# Editing a nanobody against an Agromyces I36 protein

The target was a peptidase inhibitor family I36 protein from Agromyces.

Target sequence: MQVRINQVLSEFPGGIQTAANEVSWGNGDVVLTIADPNSPSALSIGGCATGAHCVFSASNLTGSMMTFNSCATQSVAPLGAAVRSIANARSSVAVRAYNDLGALGSVTANSWANTSWATTKVGC

Starting nanobody, numbered sequentially along the chain: QVQLQESGGGLVQAGGSLRLSCAASGQFFSDARLGWFRQAPGKEREFVALIYWSSGSTYYADSVQGRFTISRDNAETTVYLQMNSLKPEDTAVYYCAAIQRPSPDSGRLRIYWGQGTQVTVSS

Predicted starting complex, target first:
């Protein structure tokens, strides 16, 4: 676990380790939560915080998670894996997924989806 | 809503020991983590140690594992960092931090910082 955290902090500057398996950028604006089989918090479907949108490294809102509190279009690269599901815990705006070429699709407010899109960024 | 006040910093010779204290007040939620970060001149602030408030579980940076011990006083909301076998590379401003998510209505992780206390380790 700590080896993975240290790699993330080195590759993506400005991060603060906020838990054994967690890194925050921008004082909680973006949060990476690495999947930890010994952590009880890793197993909640809808572990995406209310008012945010999240991307997951596995289907059905499982695996490692990134939480995005602002609607700015931001990279999912710190996830370290392909995005396999997306949760939109926002009340009124769609979340859009992008690759380097353009928009791939969206997830409506208060919903989630499994995806095979080659997502590199998300925003709303 | 959270206030943090560090104390116990100072000048110490290499191989020596120092104990930092952090008095914390305010409202704490079930996922609260309290701990220590440090920032050397020209470097980014780095993790040192965390304690989970509800479980008491502790986590350390690799660079301090086995030398530093984080603890808490259950009667007071106070977190301690016992620093042993100090090295010149431990020289930094040490910050107490509280990290928590407020209720589900907020949704956002927040980091609360103390003012910092200087630790200087001379060779």
């Amino acid at each position: 676990m700590q080896v993975r955290i240290n790699q993330v902090l080195s590759e993506f500057p400005g991060g603060i380790q906020t838990a054994a398996n967690e890194v925050s950028w921008g004082n909680g604006d973006v949060v990476l939560t690495i999947a930890d089989p010994n952590s009880p918090s890793a197993l909640s479907i809808g572990g995406c915080a209310t008012g945010a949108h999240c991307v997951f490294s596995a289907s059905n809102l499982t695996g490692s998670m990134m939480t995005f509190n602002s609607c700015a279009t931001q990279s999912v690269a710190p996830l370290g894996a392909a995005v396999r599901s997306i949760a939109n815990a926002r009340s009124s705006v769609a979340v859009r997924a992008y690759n380097d070429l353009g928009a791939l699709g969206s997830v409506t407010a208060n919903s989630w989806a499994n995806t095979s899109w080659a997502t590199t960024k998300v925003g709303c | 809503q959270v206030q943090l006040q560090e104390s116990g910093g100072g000048l110490v010779q290499a191989g020596g020991s120092l104990r930092l204290s952090c008095a914390a007040s305010g409202q704490f939620f079930s996922d609260a983590r309290l701990g220590w970060f440090r920032q050397a001149p020209g470097k980014e602030r780095e993790f040192v140690a965390l304690i989970y408030w509800s479980s008491g579980s502790t986590y350390y940076a690799d660079s301090v594992q086995g030398r530093f011990t984080i603890s808490r006083d259950n009667a007071e909301t106070t977190v301690y960092l016992q620093m042993n076998s100090l090295k010149p590379e431990d020289t930094a401003v040490y910050y107490c931090a509280a990290i928590q998510r407020p209720s589900p209505d907020s949704g956002r992780l927040r980091i609360y910082w103390g003012q910092g206390t200087q630790v200087t380790v001379s060779s």

Every structure, and every verdict on whether an edit strengthened, weakened or preserved binding, was computed rather than measured.

## Trial 1: R110F

Per the model, R110F probably left recognition of the target intact. In the binder's CDR3 loop, R110 only grazed target N27, and the phenylalanine found no lasting partner. Nearby, binder R108 lost its contacts with target G26, G28 and D29, so the contacts alone did not explain the tie. The starting design remained the current lead.

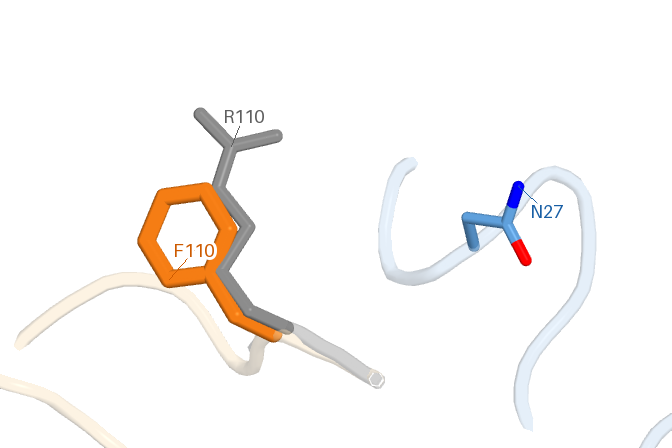
R110F beside target N27, with the old side chain gray, the new one orange and the target blue. Throughout, dashed lines are the polar contacts of just the one model drawn; the discussion ignores those that don't recur across predictions.

## Trial 2: Y52H/L109F

With Y52H/L109F, predicted affinity fell sharply. In CDR2, Y52 had rested against target A19 and hydrogen-bonded to the backbone of A20, while CDR3's L109 lay against target T18 and V31. The variant could not be placed reliably on the target and was dropped. Histidine may have been too short for the hydrogen bond, or phenylalanine too bulky for the leucine's space.

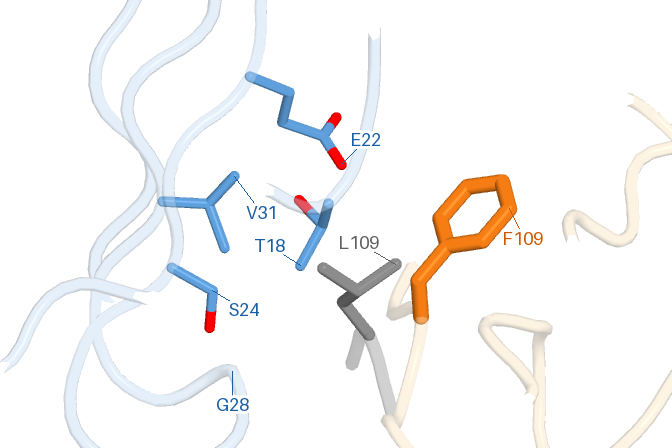
L109F laid onto the earlier design's pose, near target T18, E22 and V31.

## Trial 3: G107A

The sequence containing G107A was predicted to bind far more loosely and was set aside. G107 in CDR3 had only brushed target A49 and T50, and no dependable complex emerged with alanine. Glycine can adopt backbone angles that strain other residues, so its value here may have lain in shaping the loop.

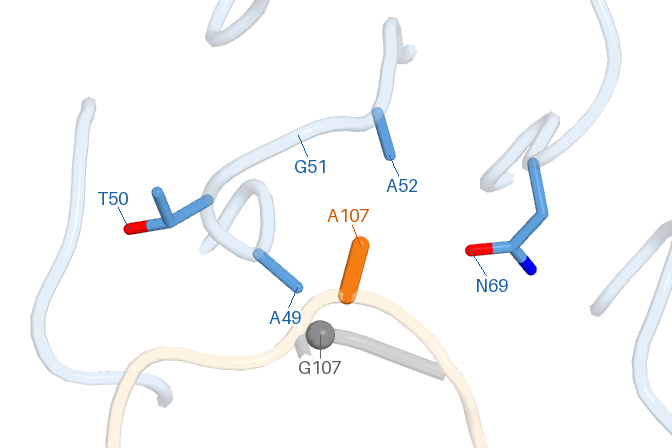
G107A near target A49, T50 and N69.

## Trial 4: L50M

The L50M variant's computed affinity seemed about the same as that of the current lead, which was kept. In CDR2, leucine had pressed against target T18, whereas methionine only skimmed Q17. Meanwhile, binder Y59 gained contact with target A19, including a hydrogen bond to its backbone, which may have offset the loss.

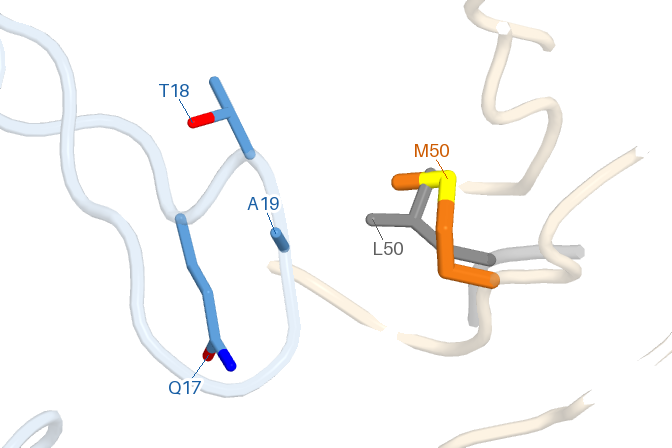
L50M beside target Q17, T18 and A19.

## Trial 5: L50N/R108Q

According to the model, L50N/R108Q probably impaired recognition severely, and the pair was discarded. Binder R108 had hydrogen-bonded to the backbone of target G26 and N27 and lain against G28, D29 and N69. Glutamine lacks arginine's reach and charge, while asparagine put a polar amide where binder L50 had met target T18. With no trustworthy structure, either edit could have been responsible.

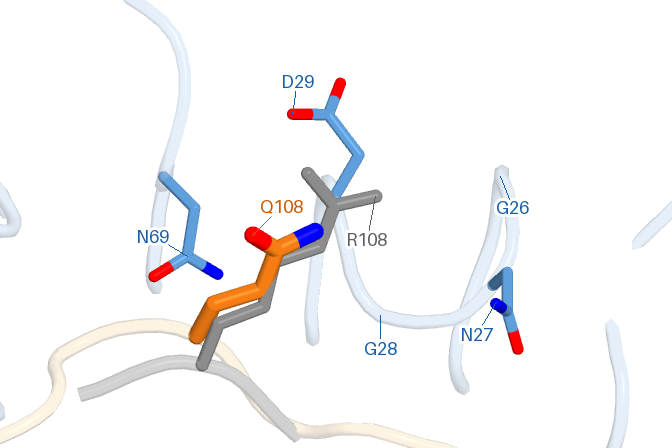
R108Q with target G26, N27, G28, D29 and N69.

## Trial 6: G107A/I111L

When G107A/I111L was introduced, modelled affinity dropped steeply, so the current lead stood. CDR3's I111 had sat against target I16 and T18, with a backbone hydrogen bond to N27. The variant's placement was uncertain. Because G107A alone had already caused a large loss, this trial said little about leucine at 111.

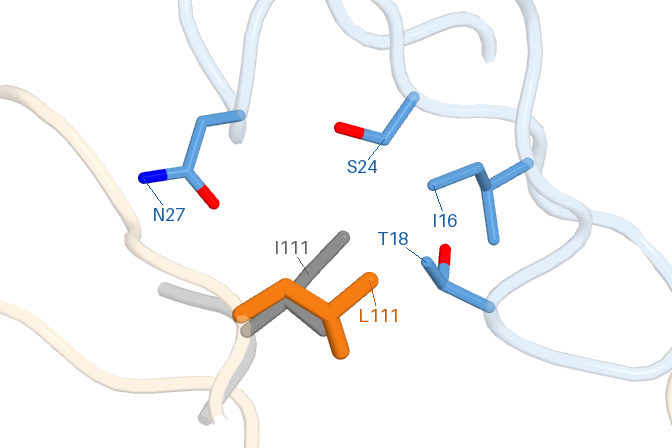
I111L near target I16, T18, S24 and N27.

## Trial 7: R33I/Y59F

The sequence carrying R33I/Y59F bound far more weakly in the prediction and was not kept. In CDR1, R33 had formed a salt bridge with target E22 and a hydrogen bond to the backbone of T18, while CDR2's Y59 leaned on target A20. Isoleucine's side chain can make neither polar interaction, a plausible cause, though no reliable complex was available to confirm it.

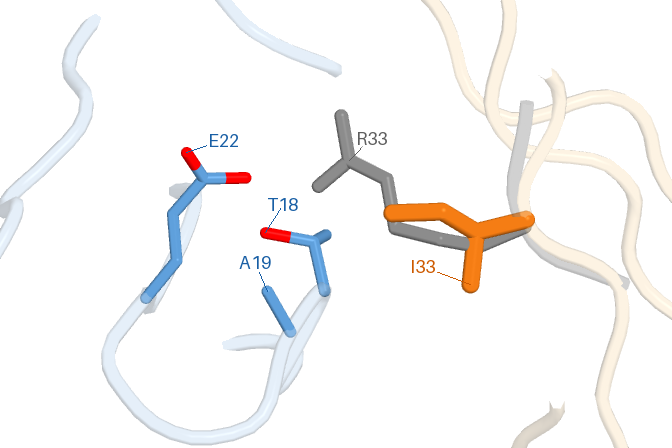
R33I laid onto the earlier design's pose, with target T18, A19 and E22.

## Trial 8: L109V/I111N

The L109V/I111N variant's predicted affinity appeared far below the current lead's, and it too was dropped. These CDR3 side chains had together covered I16, T18 and V31 on the target's strands. Shortening one and making the other polar probably weakened that hydrophobic cover, although the new contacts could not be established.

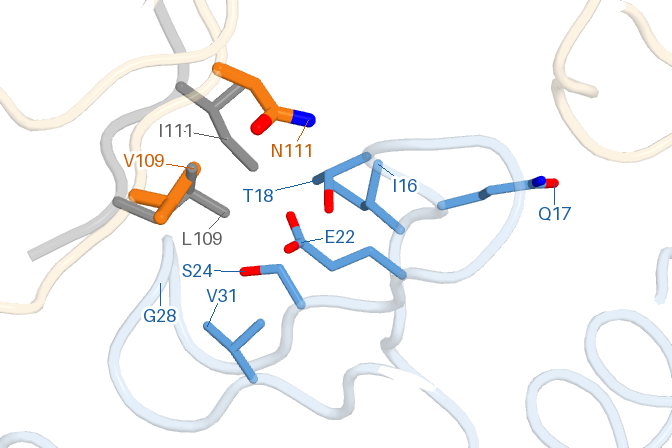
L109V/I111N with target I16, T18 and V31.

## Trial 9: I111T

Per the model, I111T alone probably did great harm to recognition, leaving the current lead unchanged. No convincing binding arrangement was found. Threonine branches like isoleucine but is smaller and carries a hydroxyl, which suggested that target I16 and T18 needed a larger nonpolar partner.

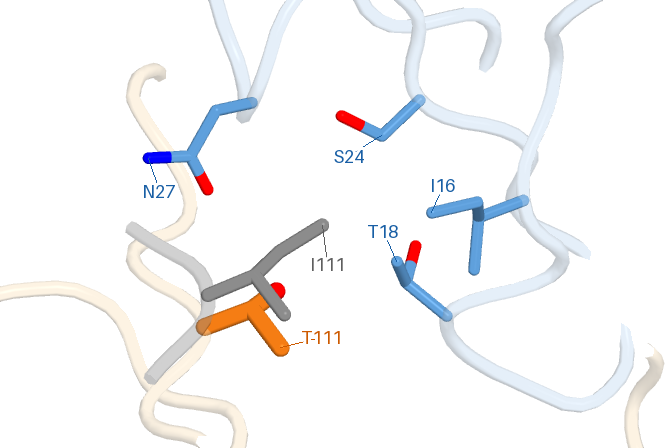
I111T beside target I16, T18, S24 and N27.

## Trial 10: I99L

With I99L, computed affinity fell a long way, and the edit was rejected. I99 in CDR3 had nestled against target T18, and the leucine variant had no well-defined placement. The two residues match in size but branch differently, so shape probably mattered here beyond hydrophobicity.

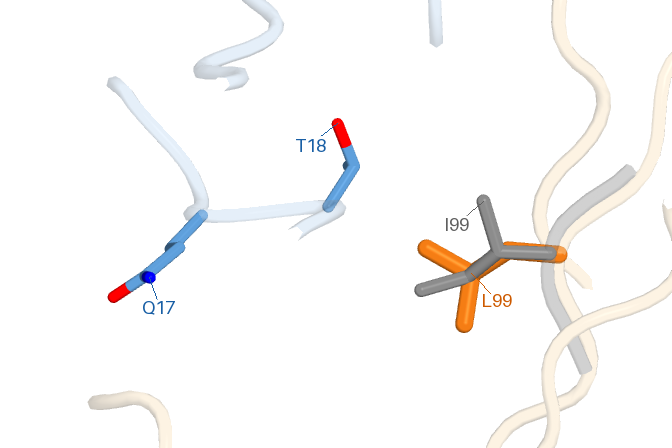
I99L near target Q17 and T18.

## Trial 11: Y59F

The sequence containing Y59F alone was predicted to bind more tightly and became the current lead. Tyrosine at this CDR2 position had contacted target A20, whereas phenylalanine lay against both A19 and A20. Removing the hydroxyl may have suited these small nonpolar loop residues. The result also pointed to R33I as the likelier source of the loss in trial 7.

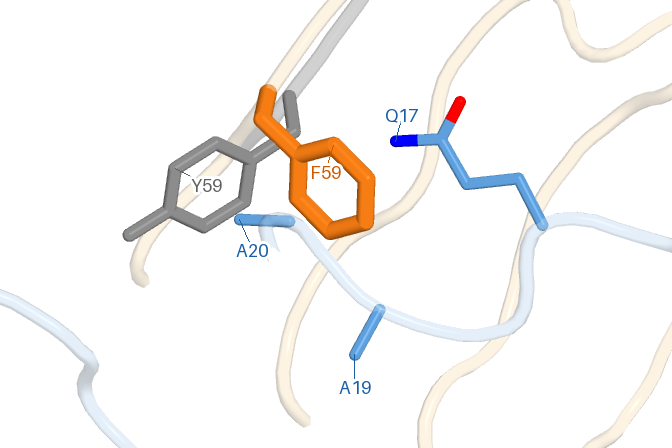
Y59F with target Q17, A19 and A20.

## Trial 12: F29S/F59V

The F29S/F59V variant's modelled affinity seemed higher than the current lead's, and both edits were carried forward. CDR1 position 29 had no persistent target contact before or after. Binder V59 kept contact with target A20 but gave up A19, and binder D62 gained a hydrogen bond to target N6. The smaller valine may have let that region settle closer, but neither edit was tested alone.

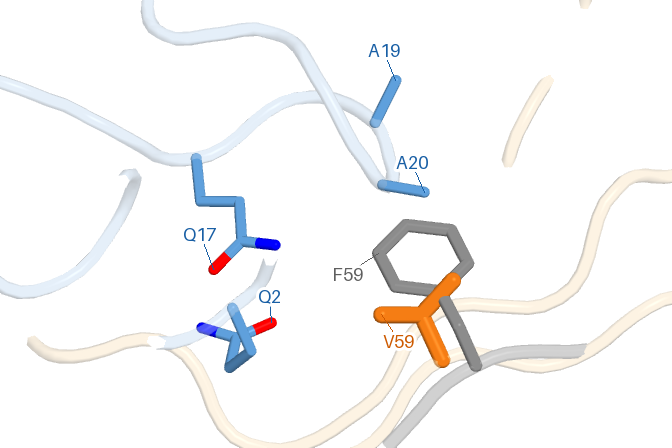
F59V near target Q2, Q17, A19 and A20.

## Trial 13: L109K/I111V

In the model, L109K/I111V probably damaged recognition badly, and neither edit was retained. The variant gave no credible complex. Lysine brought a charge to where binder L109 had covered target T18 and V31, and valine trimmed the side chain facing target I16 and T18. Either could have spoiled the nonpolar fit.

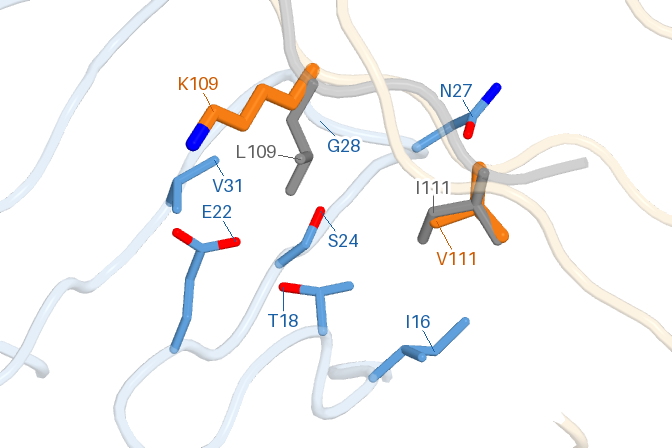
L109K/I111V with target I16, T18, E22 and V31.

## Trial 14: P102A/S106N

Once P102A/S106N was introduced, predicted affinity rose, and this variant became the current lead. In CDR3, neither proline nor alanine at 102 engaged the target consistently. Nor had S106, but the longer asparagine lightly touched target T50. So faint a contact hardly explained the gain; altered loop flexibility was possible, but neither edit could be credited separately.

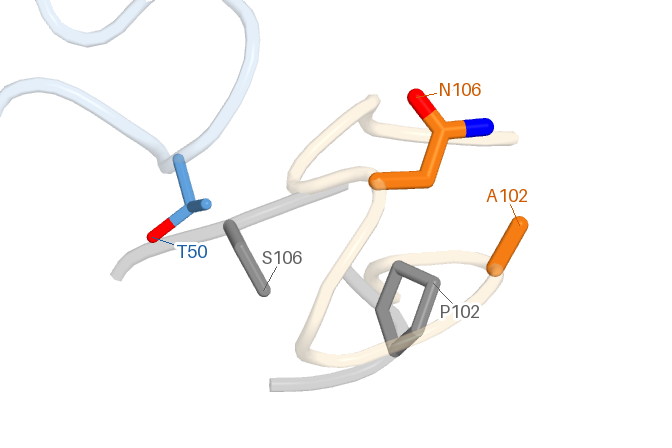
P102A/S106N and target T50, with the old binder laid onto the new pose.

## Trial 15: V59F/R110F

The sequence containing V59F/R110F was computed to bind more loosely and was not adopted. Binder F59 reached target Q17 and A19 as well as A20, but binder L50 lost its contact with target A19, and position 110 lost its light touch on target N27. Each substitution had been helpful or neutral in the starting design, so their effects may have depended on context, or valine may simply have suited position 59 better.

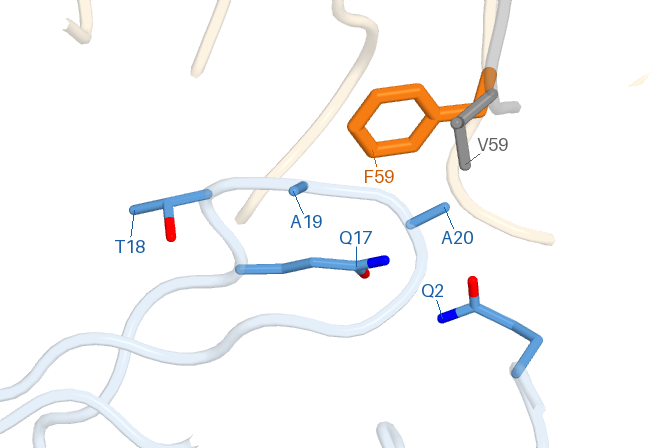
V59F beside target Q17, A19 and A20.

## What the predictions favor

The best design carried F29S/Y59V/P102A/S106N relative to the start. It was predicted to bind far better than the starting nanobody, with moderate confidence in its modelled interface.

Final sequence: QVQLQESGGGLVQAGGSLRLSCAASGQFSSDARLGWFRQAPGKEREFVALIYWSSGSTVYADSVQGRFTISRDNAETTVYLQMNSLKPEDTAVYYCAAIQRASPDNGRLRIYWGQGTQVTVSS

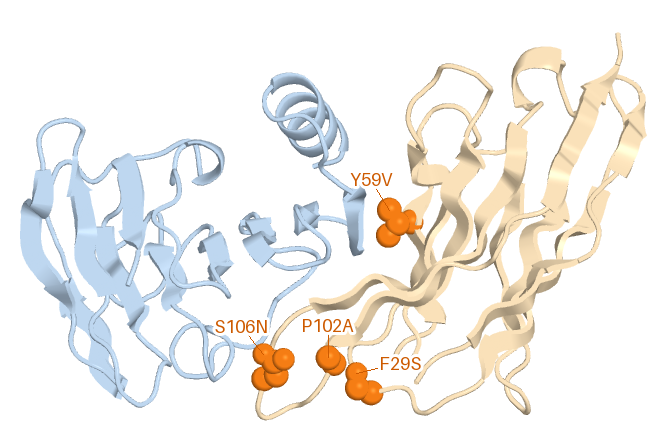
The final complex, with the target pale blue, the binder pale orange and side chains that differ from the start as orange spheres.

The predictions favored closely fitted hydrophobic cover for the target's strands. Binder L50, I99, L109 and I111 gathered around target T18, while the unedited framework aromatics F37, F47 and W113 met target I16 and Q17. Polar anchors completed the site: binder R33 paired with target E22, Y52 bonded to the backbone of target A20, and R108 to that of target G26 and N27.

Predicted gains came with a nonpolar side chain at binder position 59 and with paired edits involving 29, 102 and 106, which had little or no target contact. Methionine at 50 and phenylalanine at 110 were tolerated singly. The predictions argued most clearly against G107A, I99L and I111T and, on evidence from paired edits only, for keeping R33, Y52, R108 and L109.